A glutamate on a helix of the target lies against the CDR2 loop of the starting nanobody, which both hydrogen-bonds to it and packs around it. The target is the NTP pyrophosphohydrolase MazG putative catalytic core domain-containing protein from Eubacteriales, and the binder is a 123-residue VHH.

Target sequence: MDIKAYEDFLQIVDSIAGSEMSFRYEVERERGYQIVKSAINEAKELGGFGERRIALENLLDILSEVGLFLSIEQINIADRAFGIPKNMNEEILIDYYKKNLVKN

Starting binder: QVQLQESGGGLVQAGGSLRLSCTASGRTFGTRTVGWFRQAPGKDREFVAAITLKLDLTDNAGSVKGRFTISRDNAKNTVYLQMNSLKPEDTAVYYCAAGGSGLTREEEEFDYWGQGTQVTVSS

Here is the predicted structure of the unmutated complex.
């Protein structure tokens, strides 16, 4: 795992959680914000215990479920953080995000 | 791979109720959403309802809103479609589908499909 890319991605999501978020699906706006804020805090906690790969997977899983839009540059940072080779879950999450949840 | 098995279909009179079940088995990597679709004779398959598997977010097609409820039982790895106030127009083969992530209505985002169960609503 690329630890710098991992930390950069967490900082990006943390920054988004403090600003206006864009969602693909009809979820209550306040609930979506709360879900993302909770998810980034969980990821920071797991990463603090050294479980960075699990933290990133869980974070992306939650972000994709609420349909949070990211830029291609932002998701590429998460892609880089997993490194090569990716396991099956990591590949599926990144591919889904790039196809469905990218917005400029 | 995910294997999906629908059950609970059958013949029911208009105004009646049925509960469909979808039980998943096998590897569920990347599967975050379960949906129900239906196909009436001579028509395209259409979205009915979906539920997400981590957050339990739900979506229903307008034509079934207020009559159908999607839910799941975490302990049984089973998704339910409770169908109330059934109408002849609800007659179709109902398919359970599992796919990517998030609430989507698009067939193309569901990778695994059951064989379907017939629901027939008589007047």
């Amino acid at each position: 795992m690329d630890i710098k890319a991992y930390e950069d991605f967490l900082q990006i999501v943390d920054s988004i959680a403090g600003s206006e978020m864009s969602f693909r699906y009809e979820v209550e706006r306040e609930r979506g914000y709360q879900i993302v804020k909770s998810a980034i805090n969980e990821a920071k906690e797991l990463g603090g215990f050294g479980e960075r790969r699990i933290a990133l997977e869980n974070l992306l899983d939650i972000l994709s479920e609420v349909g949070l839009f990211l830029s291609i540059e932002q998701i590429n940072i998460a892609d880089r953080a997993f490194g090569i080779p990716k396991n099956m879950n990591e590949e599926i999450l990144i591919d889904y995000y790039k196809k469905n949840l990218v917005k400029n | 791979q995910v294997q999906l098995q629908e059950s609970g279909g059958g013949l029911v009179q208009a105004g009646g109720s049925l509960r469909l079940s979808c039980t998943a088995s096998g590897r569920t990597f990347g599967t975050r959403t379960v949906g129900w679709f239906r196909q009436a004779p001579g028509k395209d398959r259409e979205f009915v309802a979906a539920i997400t598997l981590k957050l339990d977010l739900t979506d229903n097609a307008g034509s079934v809103k207020g009559r159908f409820t999607i839910s799941r039982d975490n302990a049984k790895n089973t998704v339910y479609l409770q169908m109330n106030s059934l109408k002849p127009e609800d007659t179709a083969v109902y398919y359970c589908a599992a796919g990517g992530s998030g609430l989507t209505r698009e067939e193309e985002e569901f990778d695994y499909w059951g064989q379907g169960t017939q629901v027939t609503v008589s007047s």

All structures and binding effects here come from calculation, with none measured at the bench. Residues are numbered sequentially along each chain, without an antibody scheme. Each round makes substitutions in the current lead, the best binder so far, beginning with the sequence above.

Round 1 makes T52Y in CDR2, where Thr52 hydrogen-bonds to and rests against that glutamate, target Glu65. Upon this substitution, the complex is predicted to form far less readily. The variant has no reliable placement on the target. A plausible reading is that an aromatic ring cannot fit where the small threonine sits.

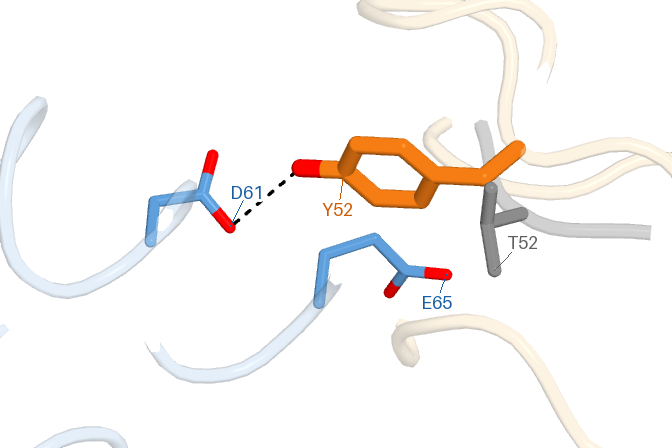
T52Y beside target Asp61 and Glu65, with the old side chain in gray, the new one in orange and target residues in blue. Here and below, any dashes link polar atoms that lie close in one sampled model; the text goes by what most predictions agree on, which may be fewer bonds.

Round 2 combines L53F+D56P+L57Y+L103M. In CDR2, Leu53 and Asp56 graze target Glu65 and Leu57 lies against target Val66, while Leu103 of CDR3 leans on target Tyr25. Following these changes, modelled binding is sharply reduced. No dependable arrangement emerges. Proline may distort the loop or the rings may crowd it, but their effects cannot be separated.

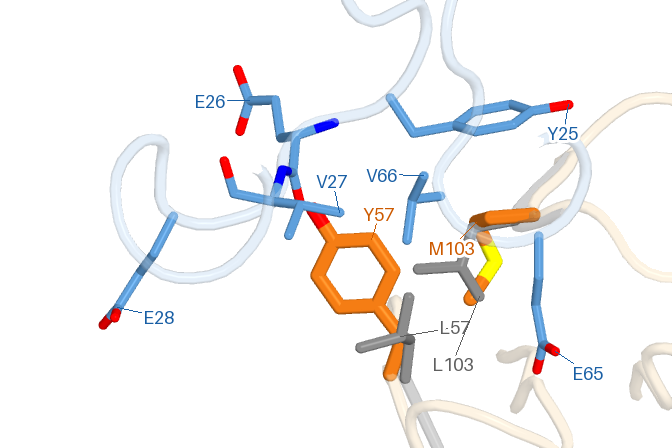
L57Y and L103M, laid onto the earlier design's pose, with target Tyr25, Glu26, Val27, Glu28, Glu65 and Val66.

Round 3 tries G30F+R32E+T52R. In CDR1, Gly30 brushes target Ile92 and Arg32 forms a salt bridge with target Asp61; binder Thr52 holds target Glu65. For this variant, predicted affinity falls steeply relative to the current lead. Its contacts are uncertain. Placing a glutamate opposite an aspartate could be repulsive, though the other substitutions may account for the loss.

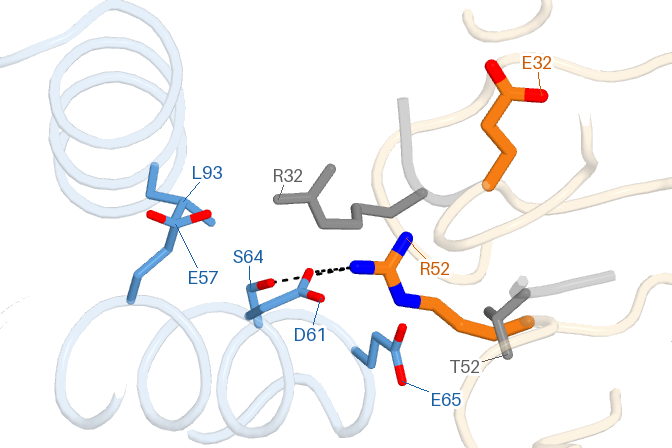
T52R and R32E near target Glu57, Asp61, Ser64, Glu65 and Leu93.

Round 4 makes T52L, replacing the threonine bonded to target Glu65 with a hydrocarbon side chain. Engineered into the current lead, it greatly loosens computed binding. No convincing complex results. Leucine is larger than threonine and has no hydroxyl, so either crowding or a missing hydrogen bond could be responsible.

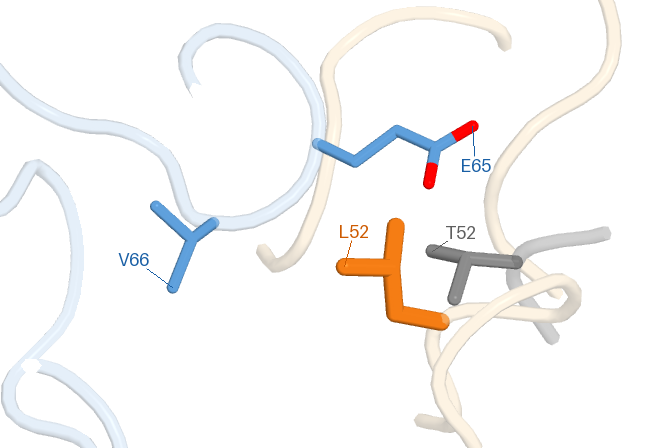
T52L with target Glu65 and Val66.

Round 5 makes S101R in CDR3, where Ser101 hydrogen-bonds to target Ser64 and touches the ring of target Tyr96. Predicted binding after S101R is better than that of the current lead, and the substitution is carried forward. Arginine keeps both partners and adds a salt bridge to target Asp61, the likely source of the gain.

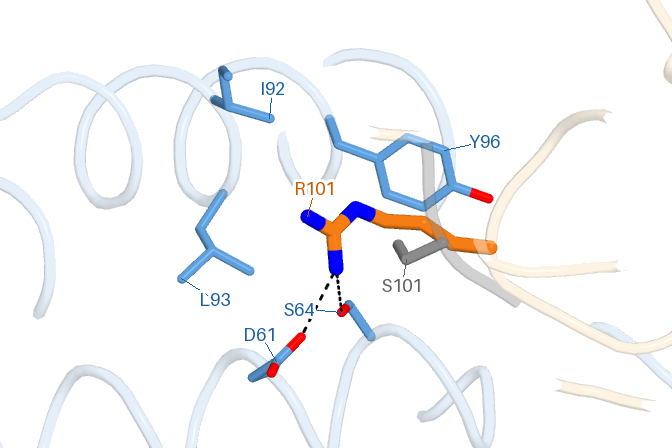
S101R among target Asp61, Ser64, Ile92, Leu93 and Tyr96.

Round 6 makes E109Y in CDR3. In the current lead, Glu109 forms a salt bridge with target Arg24 and a hydrogen bond with target Tyr25. Upon E109Y, the modelled complex forms less readily. Tyrosine only skims target Arg24 and Asn100, suggesting that a neutral ring is a poor replacement for the charge pair at this target loop.

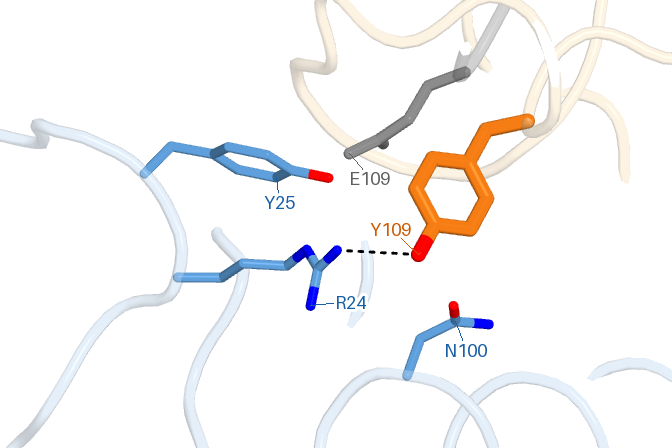
E109Y with target Arg24, Tyr25 and Asn100.

Round 7 makes D56N in CDR2, where Asp56 has only glancing contact with target Arg31 and Glu65. Following D56N, predicted binding is essentially unaltered, and the current lead stays. Asparagine still just reaches target Glu65. The position seems too peripheral for the loss of its negative charge to matter much.

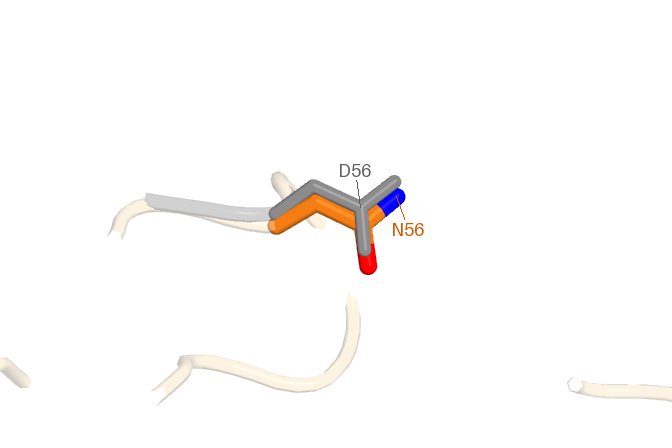
D56N, with no target residue close enough to be drawn.

Round 8 combines F29Y+D56Y+R101K+L103G. Binder Phe29 rests on target Met88 and Ile92, binder Asp56 sits at the rim, binder Arg101 engages target Asp61, Ser64 and Tyr96, and binder Leu103 now lies against target Val27 and Glu28. Expected affinity falls far below that of the current lead. The variant cannot be placed with confidence. Glycine may cost CDR3 both packing and stiffness, but any of the changes could contribute.

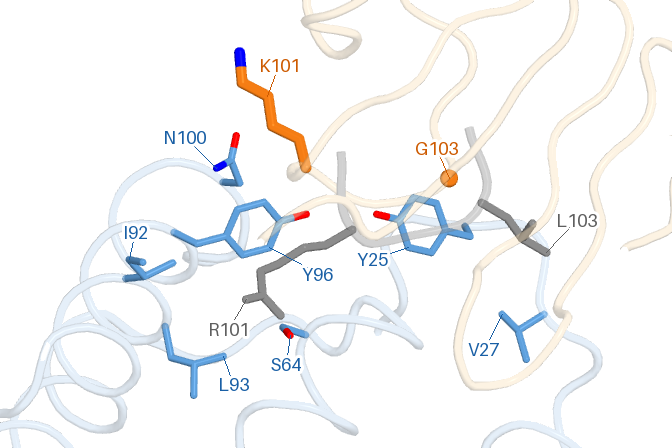
R101K and L103G with target Tyr25, Val27, Ser64, Ile92, Leu93, Tyr96 and Asn100.

Round 9 makes R101Y alone, replacing the arginine that links target Asp61, Ser64 and Tyr96. Built into the current lead, it loosens predicted binding. Tyrosine retains only the packing against target Tyr96. It apparently gives up the polar contacts without its bulky ring finding a better fit in return.

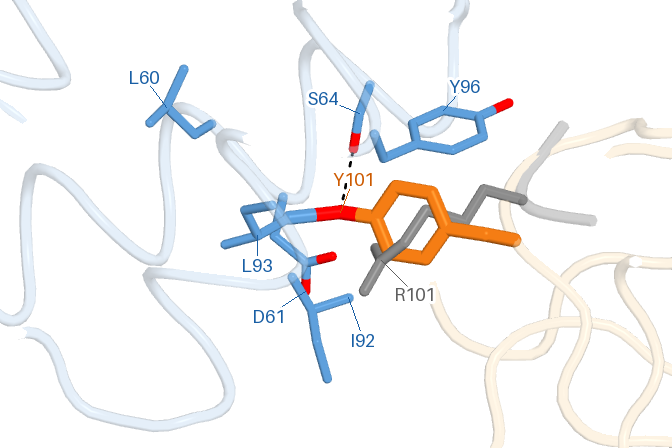
R101Y among target Leu60, Asp61, Ser64, Ile92, Leu93 and Tyr96.

Round 10 makes T52R alone, at the threonine hydrogen-bonded to target Glu65. Computed binding afterwards is far worse than that of the current lead. No trustworthy bound structure appears, although arginine's charge complements this acidic helix. With tyrosine and leucine also disfavored, the position probably needs a small side chain.

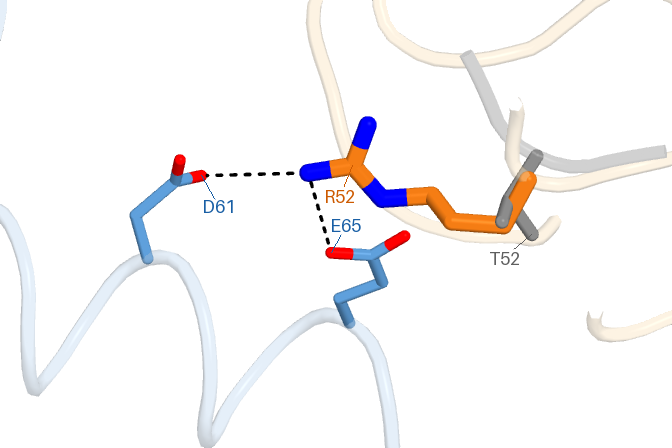
T52R beside target Asp61 and Glu65.

Round 11 combines F29N+K54R+R101V. Binder Phe29 covers target Met88 and Ile92, and Lys54 of CDR2 touches target Ile62 and forms a salt bridge with target Asp61, a partner it shares with binder Arg101. Upon these substitutions, the complex is expected to form about as readily, and none is kept.

Binder Asn29 makes no lasting contact, Arg54 preserves the salt bridge, and Val101 touches only target Tyr96. Elsewhere, binder Leu55 gains a backbone hydrogen bond to target Arg31 and packing with target Ile35, while binder Leu57 meets target Glu65. These CDR2 gains may offset the losses.

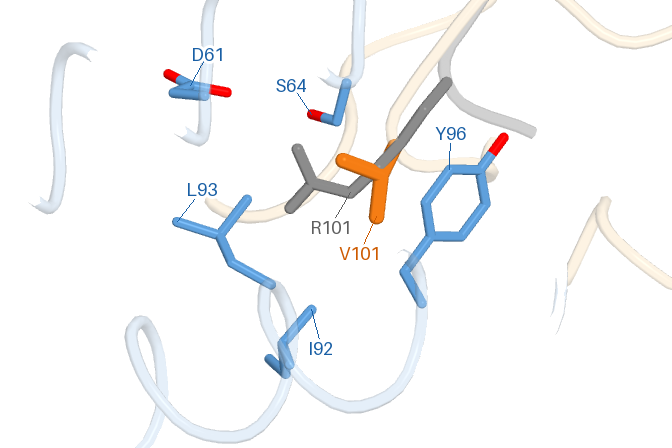
R101V among target Asp61, Ser64, Ile92, Leu93 and Tyr96.

Round 12 tries V34M+K54R+D56K+L103M. Val34 of CDR1 is out of contact, binder Lys54 meets target Asp61 and Ile62, binder Asp56 grazes target Arg31 and Glu65, and binder Leu103 rests on target Val27 and Glu28. Following these changes, predicted binding is enhanced, and all four enter the current lead.

Binder Arg54 keeps the lysine's contacts, extends to target Asn58 and makes a backbone hydrogen bond to target Glu65, which also gains a salt bridge from binder Arg32. Binder Met103 settles against target Tyr25 with a backbone hydrogen bond, while binder Met34 and Lys56 touch little or nothing. Closer engagement of the acidic helix and the neighboring loop may explain the gain, though no substitution is isolated.

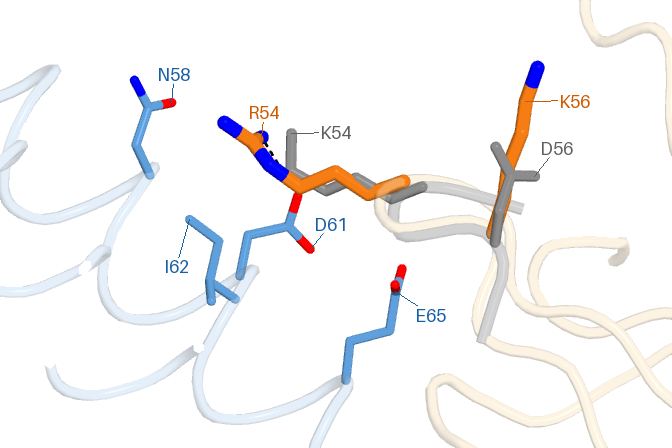
K54R and D56K with target Asn58, Asp61, Ile62 and Glu65.

Round 13 combines D59L+G102K+T104M. Asp59 of CDR2 has no steady partner; in CDR3, Gly102 lightly touches target Ser64, Glu65 and Tyr96, and Thr104 rests on target Tyr25. For this variant, modelled affinity falls steeply. Binder Leu59, Lys102 and Arg105 pack against target Val27, Tyr96 and Tyr25 respectively, but binder Met104 hardly reaches Tyr25, and binder Arg32 loses its salt bridges to target Asp61 and Glu65. A side chain at binder position 102 may push the nanobody away from the helix.

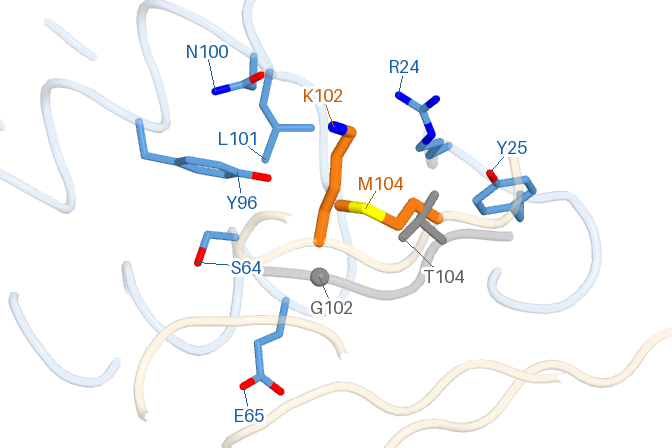
G102K and T104M with target Arg24, Tyr25, Ser64, Glu65, Tyr96, Asn100 and Leu101.

Round 14 tries K56E+R101Y+G102K+R105P. Binder Lys56 and Gly102 make marginal contacts and Arg105 no steady one, while Arg101 reaches target Asp61, Ser64, Leu93 and Tyr96. Engineered into the current lead, the set greatly loosens predicted binding. The geometry is too uncertain to show why, although R101Y is already unfavorable alone and proline could strain CDR3.

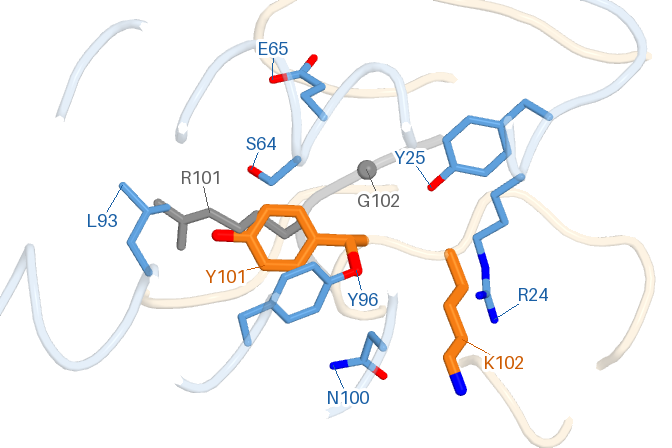
R101Y and G102K with target Arg24, Tyr25, Ser64, Glu65, Leu93, Tyr96 and Asn100.

Round 15 combines R32K+R54Y+R101E+G102R. Each of these binder arginines forms a salt bridge with target Asp61, and binder Gly102 skirts target Ser64, Glu65 and Tyr96. Expected binding after these substitutions is far worse than that of the current lead. No credible placement remains. Removing positive charge around the aspartate while adding an acid is a likely contributor.

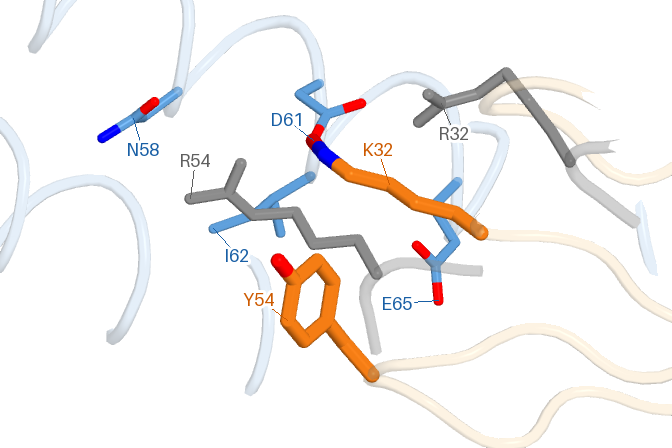
R54Y and R32K with target Asn58, Asp61, Ile62 and Glu65.

Round 16 tries R32K+G102M+R105Y. Binder Arg32 bridges target Asp61 and Glu65, whereas binder Gly102 touches only lightly and Arg105 has no regular partner. Upon these changes, the complex is predicted to form far less readily. Binder Lys32 keeps only the bridge to target Asp61, binder Met102 presses on target Arg24, Asn100 and Leu101, and binder Tyr105 brushes target Tyr25. The new packing seems not to repay the loss of the glycine and the salt bridge.

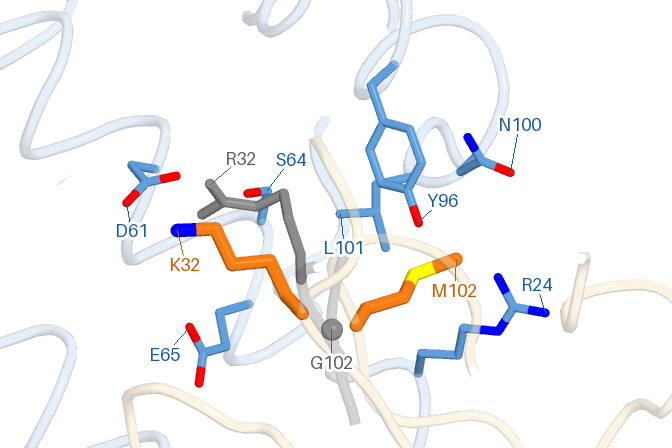
G102M and R32K with target Arg24, Asp61, Ser64, Glu65, Tyr96, Asn100 and Leu101.

Round 17 makes R32K alone, at the arginine spanning target Asp61 and Glu65. Following R32K, computed binding is reduced. Lysine pairs only with the aspartate. Binder Met103 gains a backbone hydrogen bond with target Glu65, and binder Arg105 engages target Tyr25, but these do not compensate. Arginine's broad guanidinium group can probably serve both acids where lysine's compact amine cannot.

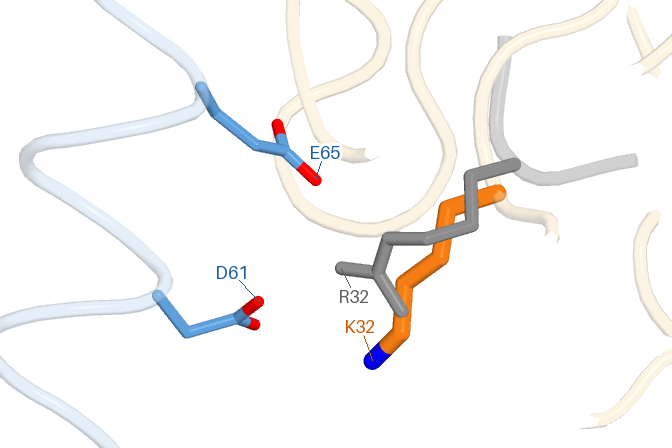
R32K beside target Asp61 and Glu65.

Round 18 combines F29N+L53H+R101V. In the current lead, Phe29 no longer has a steady contact, Leu53 grazes target Glu65, and Arg101 meets target Asp61, Ser64, Leu93 and Tyr96. For this variant, predicted affinity rises greatly, and all three substitutions are kept.

Binder Asn29 hydrogen-bonds to target Asn89, as does binder Arg32, which releases target Glu65. That glutamate gains a backbone hydrogen bond from binder His53 and packing from binder Leu57. Binder Val101 gives up the polar contacts but nestles against target Ser64, Leu93 and Tyr96, and binder Gly102 gains a backbone hydrogen bond to that tyrosine. The loops may simply seat more closely. F29N and R101V bring no net gain in round 11, so His53 or the changed background could be the difference.

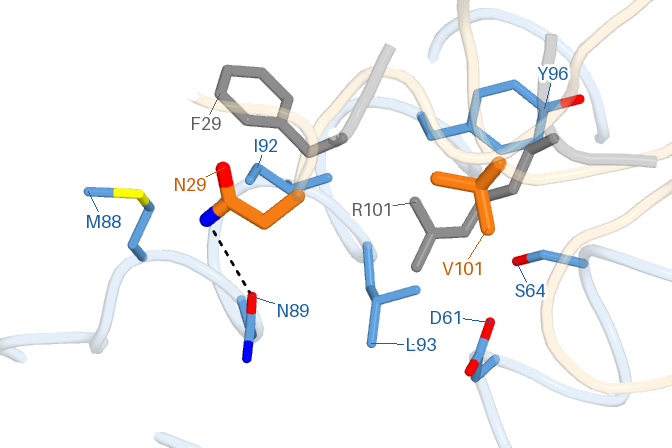
R101V and F29N with target Asp61, Ser64, Met88, Asn89, Ile92, Leu93 and Tyr96.

The round 18 design is the best overall and is predicted to bind far better than the start, from which it differs by F29N+V34M+L53H+K54R+D56K+S101V+L103M.

Final binder: QVQLQESGGGLVQAGGSLRLSCTASGRTNGTRTMGWFRQAPGKDREFVAAITHRLKLTDNAGSVKGRFTISRDNAKNTVYLQMNSLKPEDTAVYYCAAGGVGMTREEEEFDYWGQGTQVTVSS

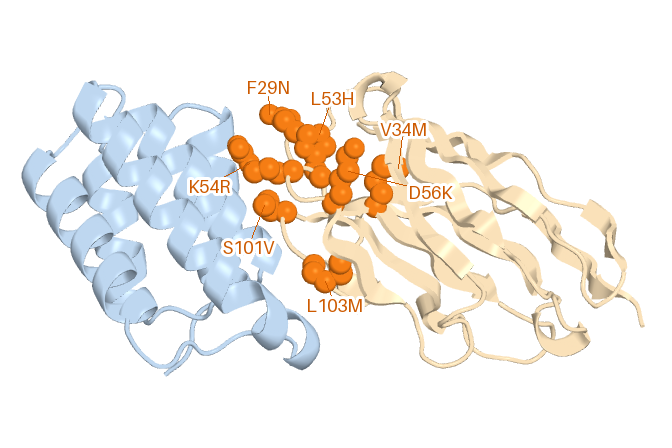
The whole final complex, with the target in pale blue, the binder in pale orange and side chains that differ from the start as orange spheres.

The predictions favor a binder built around target Asp61 and Glu65. Binder Arg32 and Arg54 supply positive charge to the aspartate, while the small, polar Thr52 and the backbone of binder positions 53 to 55 hydrogen-bond to the glutamate. Binder Leu55 and Leu57 add nonpolar packing against target Ile35 and Val66 respectively. In CDR3, the favored arrangement has compact Val101 and Gly102 at target Tyr96, Met103 and Arg105 on target Tyr25, and acidic Glu109 opposite target Arg24. Arginine also serves at binder position 101, and polar Asn29 in CDR1 pairs with target Asn89. The final substitutions are supported only in combination.

The predictions disfavor larger side chains at binder position 52, lysine at 32, and tyrosine at 101 or 109. Every variant that replaces binder Gly102 also fares far worse, always alongside other changes, so keeping that glycine is the cautious choice.